# A helical minibinder against EutQ

The target was the ethanolamine utilization protein EutQ from Bacillaceae. Its binding site spanned a lysine-rich N-terminal stretch, a short helix and the loop after it, a strand with neighbouring loops, and a segment near the C-terminus. The binder was an 80-residue miniprotein with two helices.

Target sequence: MSEKKKGVKKMSKALSKDNYTYLSRKPGIQLIRAGSYEKKELNTVLGIPEVKAQILDFPITENKEAITLGLYSMQKATKGFDFKHDFLEIQTVISGKFVLSDDQENNFVAEAGDVVVISPGTTVTFHGESDGEAVYIKHILPEPAFV

Starting binder: NNQDEADLAEIQALRSQLINVRSRIHDLLDEFDRLEEIEDVSDDELAYYDYLEAEFIAALELRSRLQERLEQVIERRAQQ

Predicted starting complex, target first:
Amino acid sequence: MSEKKKGVKKMSKALSKDNYTYLSRKPGIQLIRAGSYEKKELNTVLGIPEVKAQILDFPITENKEAITLGLYSMQKATKGFDFKHDFLEIQTVISGKFVLSDDQENNFVAEAGDVVVISPGTTVTFHGESDGEAVYIKHILPEPAFV
Amino acid sequence: NNQDEADLAEIQALRSQLINVRSRIHDLLDEFDRLEEIEDVSDDELAYYDYLEAEFIAALELRSRLQERLEQVIERRAQQ
Repeated sequence: MSEKKKGVKKMSKALSKDNYTYLSRKPGIQLIRAGSYEKKELNTVLGIPEVKAQILDFPITENKEAITLGLYSMQKATKGFDFKHDFLEIQTVISGKFVLSDDQENNFVAEAGDVVVISPGTTVTFHGESDGEAVYIKHILPEPAFV
Repeated sequence: NNQDEADLAEIQALRSQLINVRSRIHDLLDEFDRLEEIEDVSDDELAYYDYLEAEFIAALELRSRLQERLEQVIERRAQQ
């Protein structure tokens, strides 16, 4: 074939901006040791200095079926915050409690052992009375401010 | 106050738009990878690639504008 077009493939690598290590690129198990990481303060990203919350995203899979693992904590504070989820997220409460409401008139307290399913299109309010730790999995690429 | 509420709403809207445009960029990169595997590229496939390339450039520009605006709003609030 004398008309092979080389321009078709040259751009995809050079224009990728994320440099993350995605943990699930090859077979095997991986361990993320408790305490081996430092979460980021969420208050500056939210623009609400009074919020006491920390978060950390771990990139797991890339591509259109992206999975991100995250670690999340809150301490009692005078203010909570809203968080819009344009993606599916599942949170498992590890310790303490999270006082939650959403824009669909649901309200509850999630305690250790509970699982919270957050459907895409939901704005969740994490109330300042929350004081706990959770692990989440979300069906979207990591948020750069959280890596 | 009303400005505070407007700022917080803007931050959430910008975050949402950034999530969406990053996802679009990722999907476009995957599609480029698929097209690059084709050994005998047809004229239709070349035209499709050109279309996706234009969409990709637009997405990169939008991402940059959204990120810059988000940083501006957050920085302004931090100076209060």

Each effect reported here rests on a modelled complex, with structures and outcomes alike computed rather than measured. Every trial was made on the running best, initially the starting binder, and compared with it.

## The hydrophobic and charged contacts of the first helix

Introduced into the starting binder, L8E produced a predicted loss in binding. L8, early in the first helix, had rested against the target's I48, and the glutamate variant could not be placed reliably. A carboxylate is costly to strip of water, and an isoleucine offers it nothing in return, which probably explains the loss.

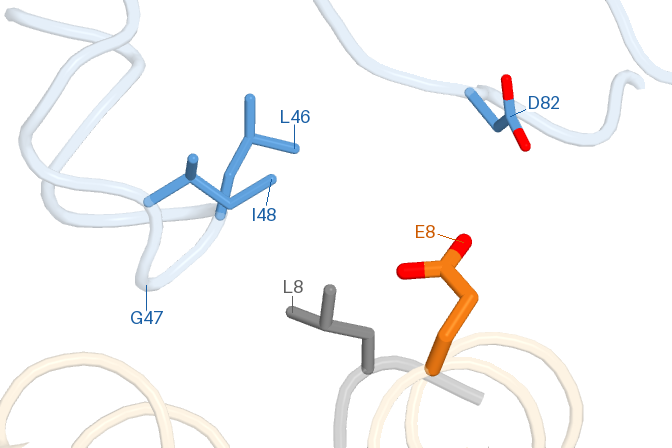
L8E near the target's L46, G47, I48 and D82, with the old side chain gray, the new one orange and target residues blue. In every panel, a dashed line is a polar contact in that particular model; the text goes by what most predictions agree on, which may be fewer bonds.

When L8D was made instead, predicted binding fell steeply, again without a dependable pose. Aspartate carries the same charge on a shorter side chain and is less suited to a helix. Both results suggested that the spot facing the target's I48 needed a nonpolar partner, and L8 stayed.

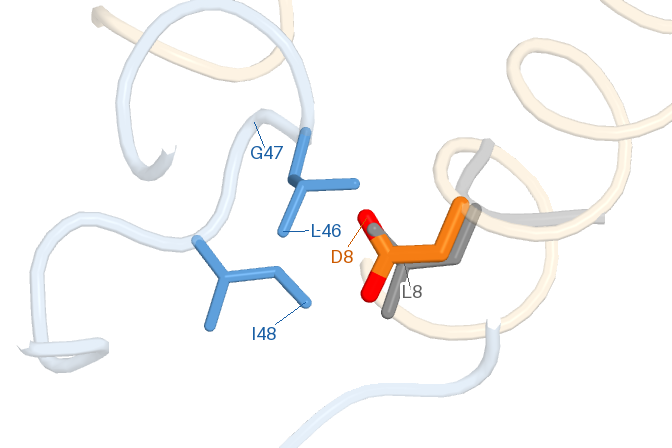
L8D, laid onto the earlier design's pose, near the target's L46, G47 and I48.

R15H/Y49G left the binder's modelled hold on the target far looser, and its placement uncertain. R15, in the first helix, had lain against the target's F83 and formed a salt bridge with E143, while Y49, in the second, had touched the target's V8. Histidine lacks arginine's reach and is mostly uncharged, and glycine removes a side chain while destabilizing a helix. Either could have been responsible.

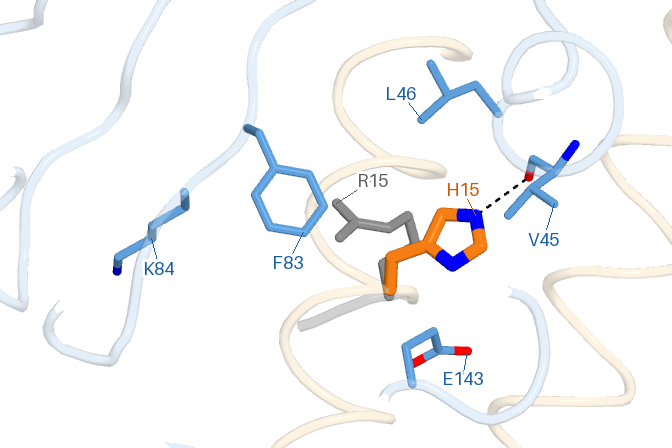
R15H near the target's V45, L46, F83, K84 and E143.

In the calculations, R22Q/L35F was predicted to weaken binding greatly, and no reliable arrangement emerged. Both positions lay in the first helix, where R22 had leaned on the target's P144 and L35 had only grazed its V8. Glutamine gave up length and charge, and phenylalanine added bulk, but the trial could not separate their effects.

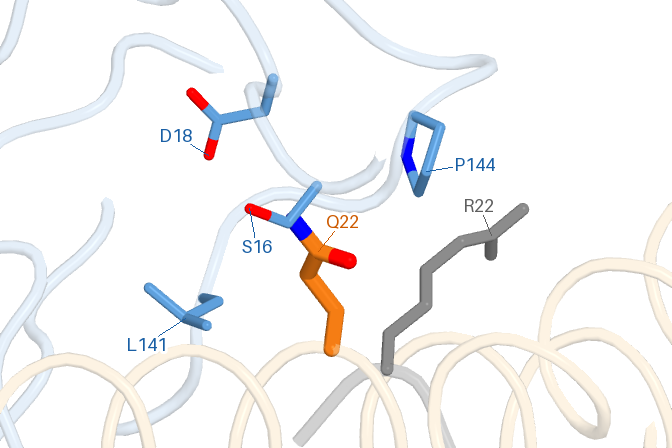
R22Q near the target's S16, D18, L141 and P144.

## The second helix and the middle of the interface

Placed in the running best, still the starting binder, I74R produced a predicted loss in binding. I74, late in the second helix, had packed against the target's V45. Arginine kept that contact and added a hydrogen bond to the V45 backbone, but the binder's Q12 lost its bond to the backbone of the target's K84. The new hydrogen bond evidently did not guarantee a better interface.

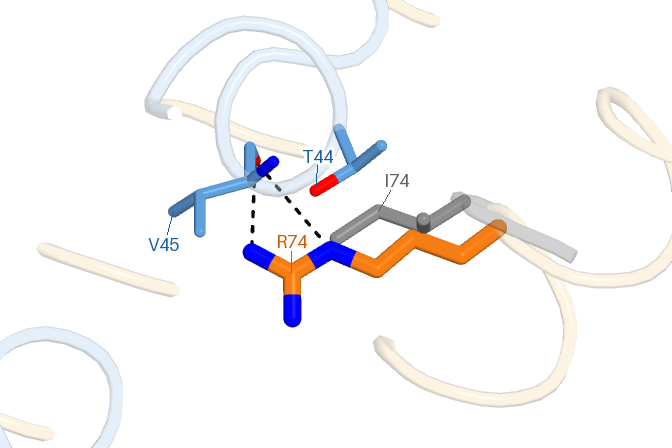
I74R beside the target's T44 and V45.

With S23A, predicted binding stayed about where it was. S23, midway along the first helix, had just brushed the target's I140, and alanine lightly touched I140 and L141. The hydroxyl appeared to contribute little, and the mutation was not carried forward.

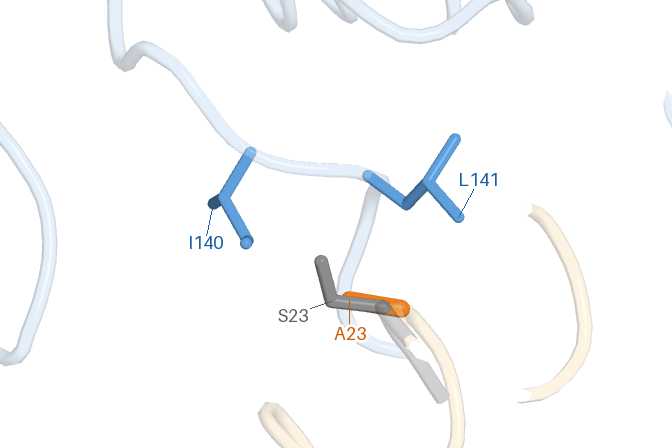
S23A near the target's I140 and L141.

L60E left the modelled hold essentially as it was. L60, in the second helix, had made no lasting contact with the target. Glutamate lay against the target's S16 and hydrogen-bonded to it, while the binder's F32 met the target's K13. The new bond may merely have replaced one with water, and L60 was retained.

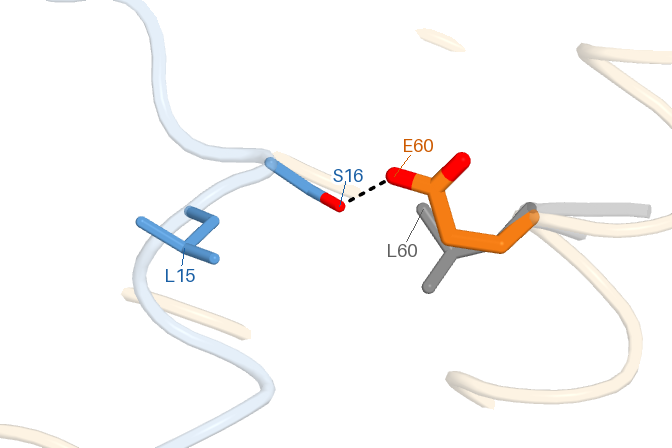
L60E near the target's L15 and S16.

H26F/L29E was predicted to weaken binding severely, leaving no trustworthy pose. In the first helix, H26 had packed against the target's E62 and L141, and L29 had skimmed its S16. Phenylalanine removed the ring's hydrogen-bonding ability, and glutamate put a charge where a nonpolar group had been. Neither could be blamed alone.

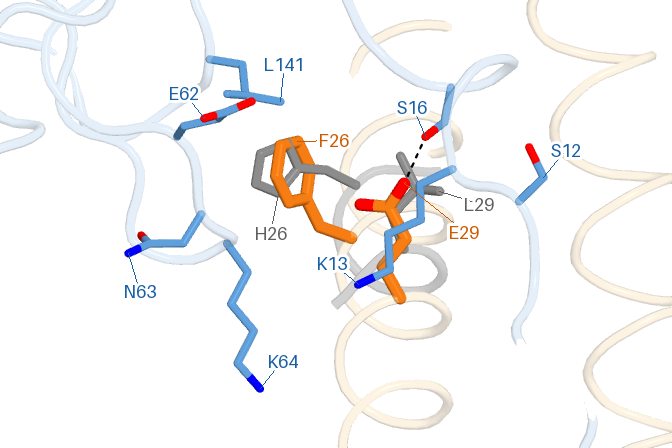
H26F/L29E near the target's S12, K13, S16, E62, N63, K64 and L141.

Introduced by itself, R22L produced a large predicted loss in binding, with the binder's position again unresolved. Leucine might seem a reasonable partner for the target's P144, which R22 had touched, but it was not enough. Together with the earlier variant containing R22Q, this suggested that arginine's length, charge or hydrogen bonding mattered here.

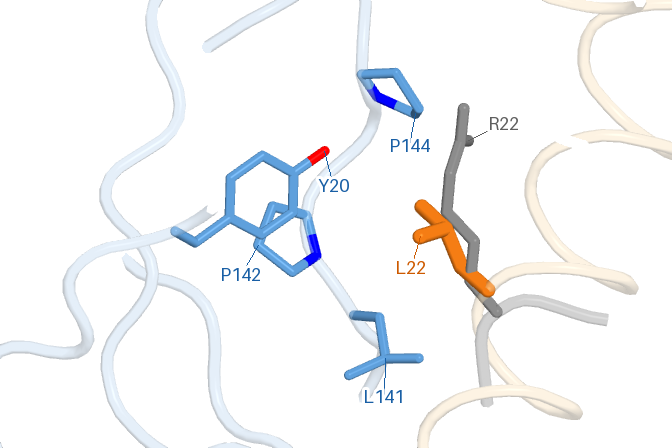
R22L near the target's Y20, L141, P142 and P144.

## The end of the second helix and the target's V45 region

When A78M was made, predicted binding went up. A78, near the binder's C-terminus, had formed no persistent contact with the target. Methionine reached the target's T44, G47 and P49, and the binder's I74 also came to rest on G47. A long, flexible, nonpolar side chain probably suited this uncharged patch by covering surface that alanine could not reach. The variant became the running best.

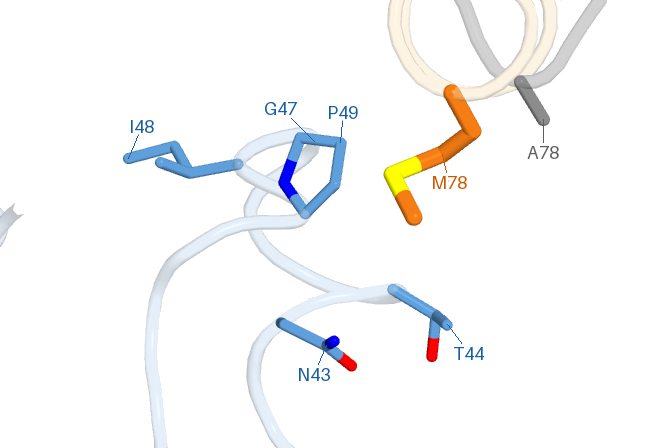
A78M near the target's N43, T44, G47, I48 and P49.

I74Q, added to A78M, left the modelled hold tighter. Isoleucine had touched the target's V45 and G47, whereas glutamine packed on V45 and hydrogen-bonded to its backbone. The binder's I11 gained contact with the target's L46, and its R15 with V45, although its Q12 lost a bond to the target's D82 backbone.

Arginine had made the same bond to V45, so that bond alone could not explain the gain. A smaller, neutral amide may have fitted better, though arginine had been tried without M78. I74Q was carried forward.

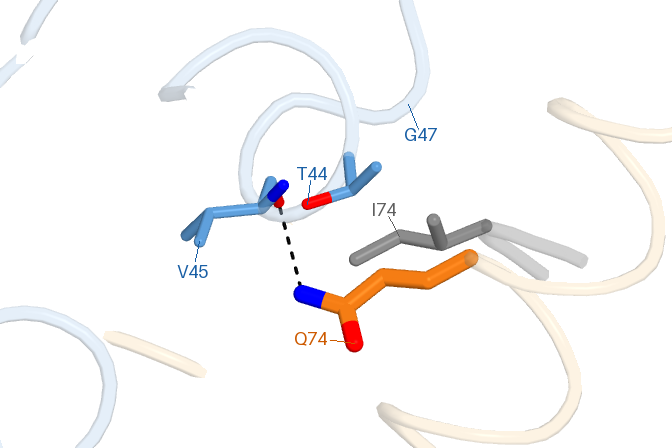
I74Q near the target's T44, V45 and G47.

## The central face of the first helix

In the calculations, L8I/H26W was predicted to strengthen binding. I8 preserved the nonpolar contact with the target's I48. H26 had by then been touching the target's E62, N63 and L141 and bonding to the E62 backbone. Tryptophan gave up that bond but kept the packing and extended it to K17 and K64.

Nearby, the binder's R22 gained contact with the target's L141 and a hydrogen bond to the P142 backbone, and the binder's D27 formed a salt bridge with K64. The binder's S16 lost its bond to the target's D86. The broad indole ring, well suited to lying against lysine side chains, was a plausible source of the gain, but neither mutation was tried alone. Both joined the running best.

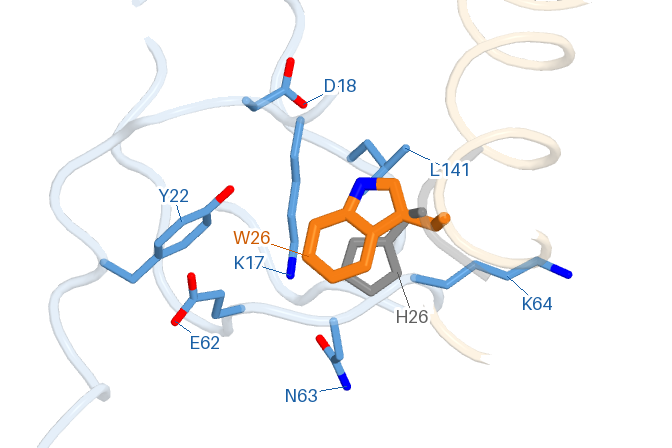
H26W among the target's K17, D18, Y22, E62, N63, K64 and L141.

Introduced into this new running best, S23Y produced a predicted loss in binding. Serine now lay against the target's K64. Tyrosine also reached E65 and L141, but the binder shifted. Its R15 lost both the target's F83 and the salt bridge to E143, and its R22 switched its salt bridge from the target's D18 to E143. New contacts, including the restored bond from the binder's S16 to D86, did not compensate. Since alanine had been tolerated earlier, bulk was the likely problem, and S23 stayed.

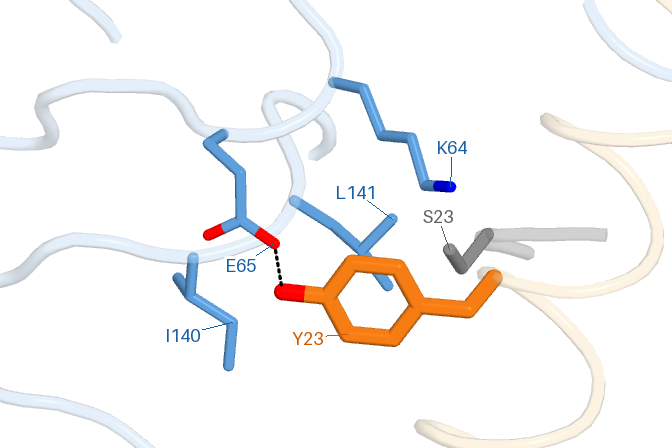
S23Y near the target's K64, E65, I140 and L141.

## The ends of the binder and its connecting loop

With M78K, predicted binding went down. Methionine had covered the target's N43, T44, G47 and P49, whereas lysine found no stable contact. Farther away, the binder's R22 lost the target's D18 and L141, and its W26 lost K64, though its S16 and F32 gained contacts. Lysine is similarly long, but its charged tip probably preferred water, which supported a nonpolar role for this position. M78 was retained.

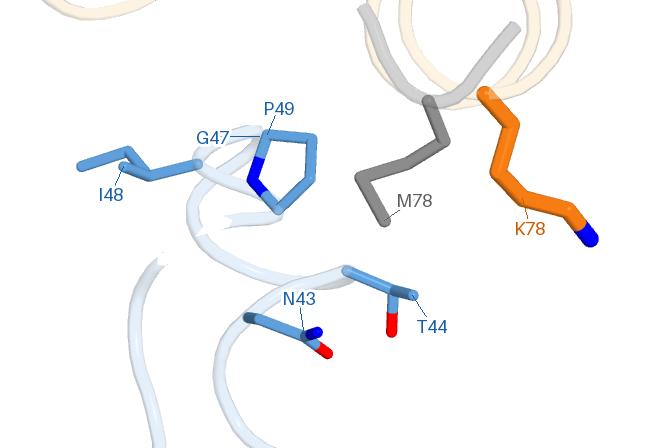
M78K near the target's N43, T44, G47, I48 and P49.

E39G left the modelled hold about as it was. E39, in the loop between the helices, had lain against the target's K5 in a salt bridge. Glycine instead made a backbone hydrogen bond with the target's G7, while the binder's V41 lost its contacts with K6 and G7. This stretch of the target seemed able to accept either arrangement, and the running best was unchanged.

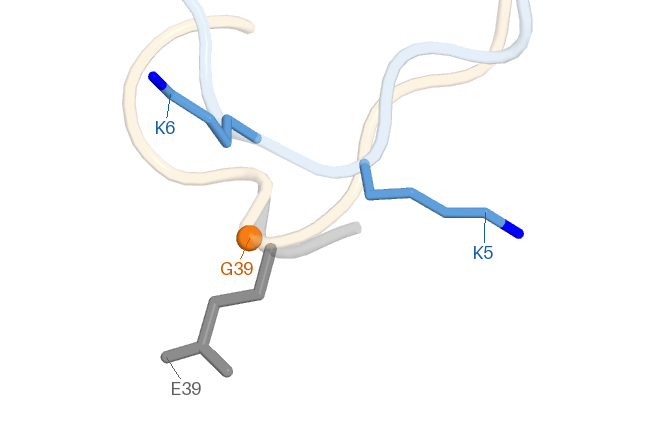
E39G near the target's K5 and K6.

D4E was predicted to leave binding about the same. D4, at the start of the first helix, had not steadily engaged the target. The longer glutamate formed a salt bridge with the target's K79 but also approached its negatively charged E50. Attraction and repulsion may have cancelled, and the mutation was not kept.

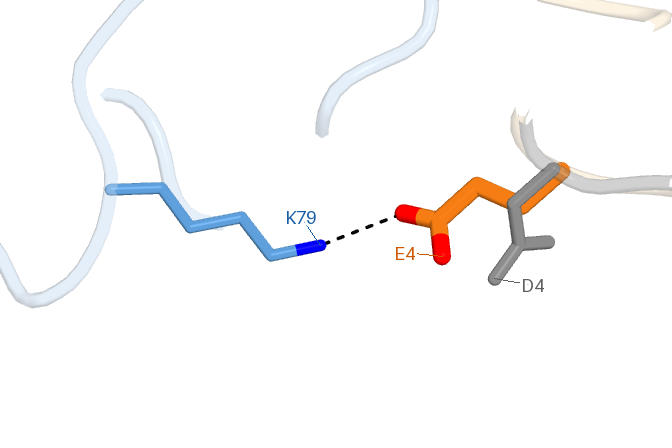
D4E near the target's K79.

## The whole interface

The best design overall carried L8I/H26W/I74Q/A78M. It was predicted to bind far better than the starting binder, and its interface was modelled with confidence.

Final binder: NNQDEADIAEIQALRSQLINVRSRIWDLLDEFDRLEEIEDVSDDELAYYDYLEAEFIAALELRSRLQERLEQVQERRMQQ

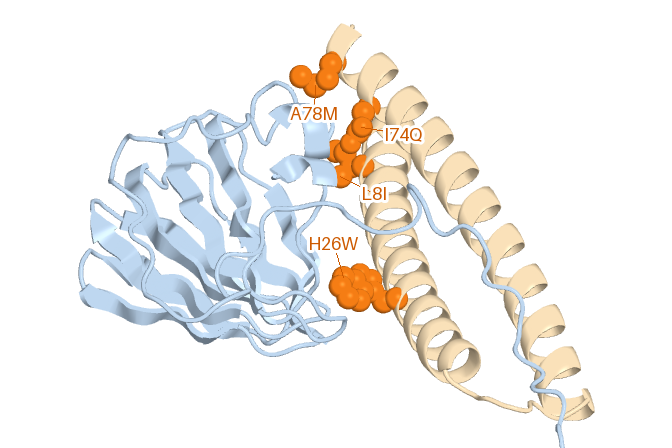
The whole final complex, with the target pale blue, the binder pale orange and side chains that differ from the start as orange spheres.

Along the first helix, the predictions favored an aliphatic residue at binder position 8, against the target's I48, and a small one at 23. They favored keeping R15, which spanned the target's V45, F83 and E143, although it was only changed together with Y49. The case for arginine at 22, engaging the target's D18, L141, P142 and P144, was more direct. Tryptophan at 26, favored in combination with I8, bridged the target's K17, E62 to K64, and L141.

On the second helix, the predictions favored a neutral amide at 74, bonded to the target's V45 backbone, and a long nonpolar side chain at 78, over N43, T44, G47 and P49. Acidic binder residues such as D33, E36 and D43 paired with the target's N-terminal lysines, but their importance was not tested.

The predictions argued against acids at binder position 8, leucine at 22, a bulky ring at 23, and positive charge at 74 or 78. New polar contacts at 4, 39 and 60 brought no clear benefit. Overall, the modelled target favored added packing that preserved the binder's existing pose.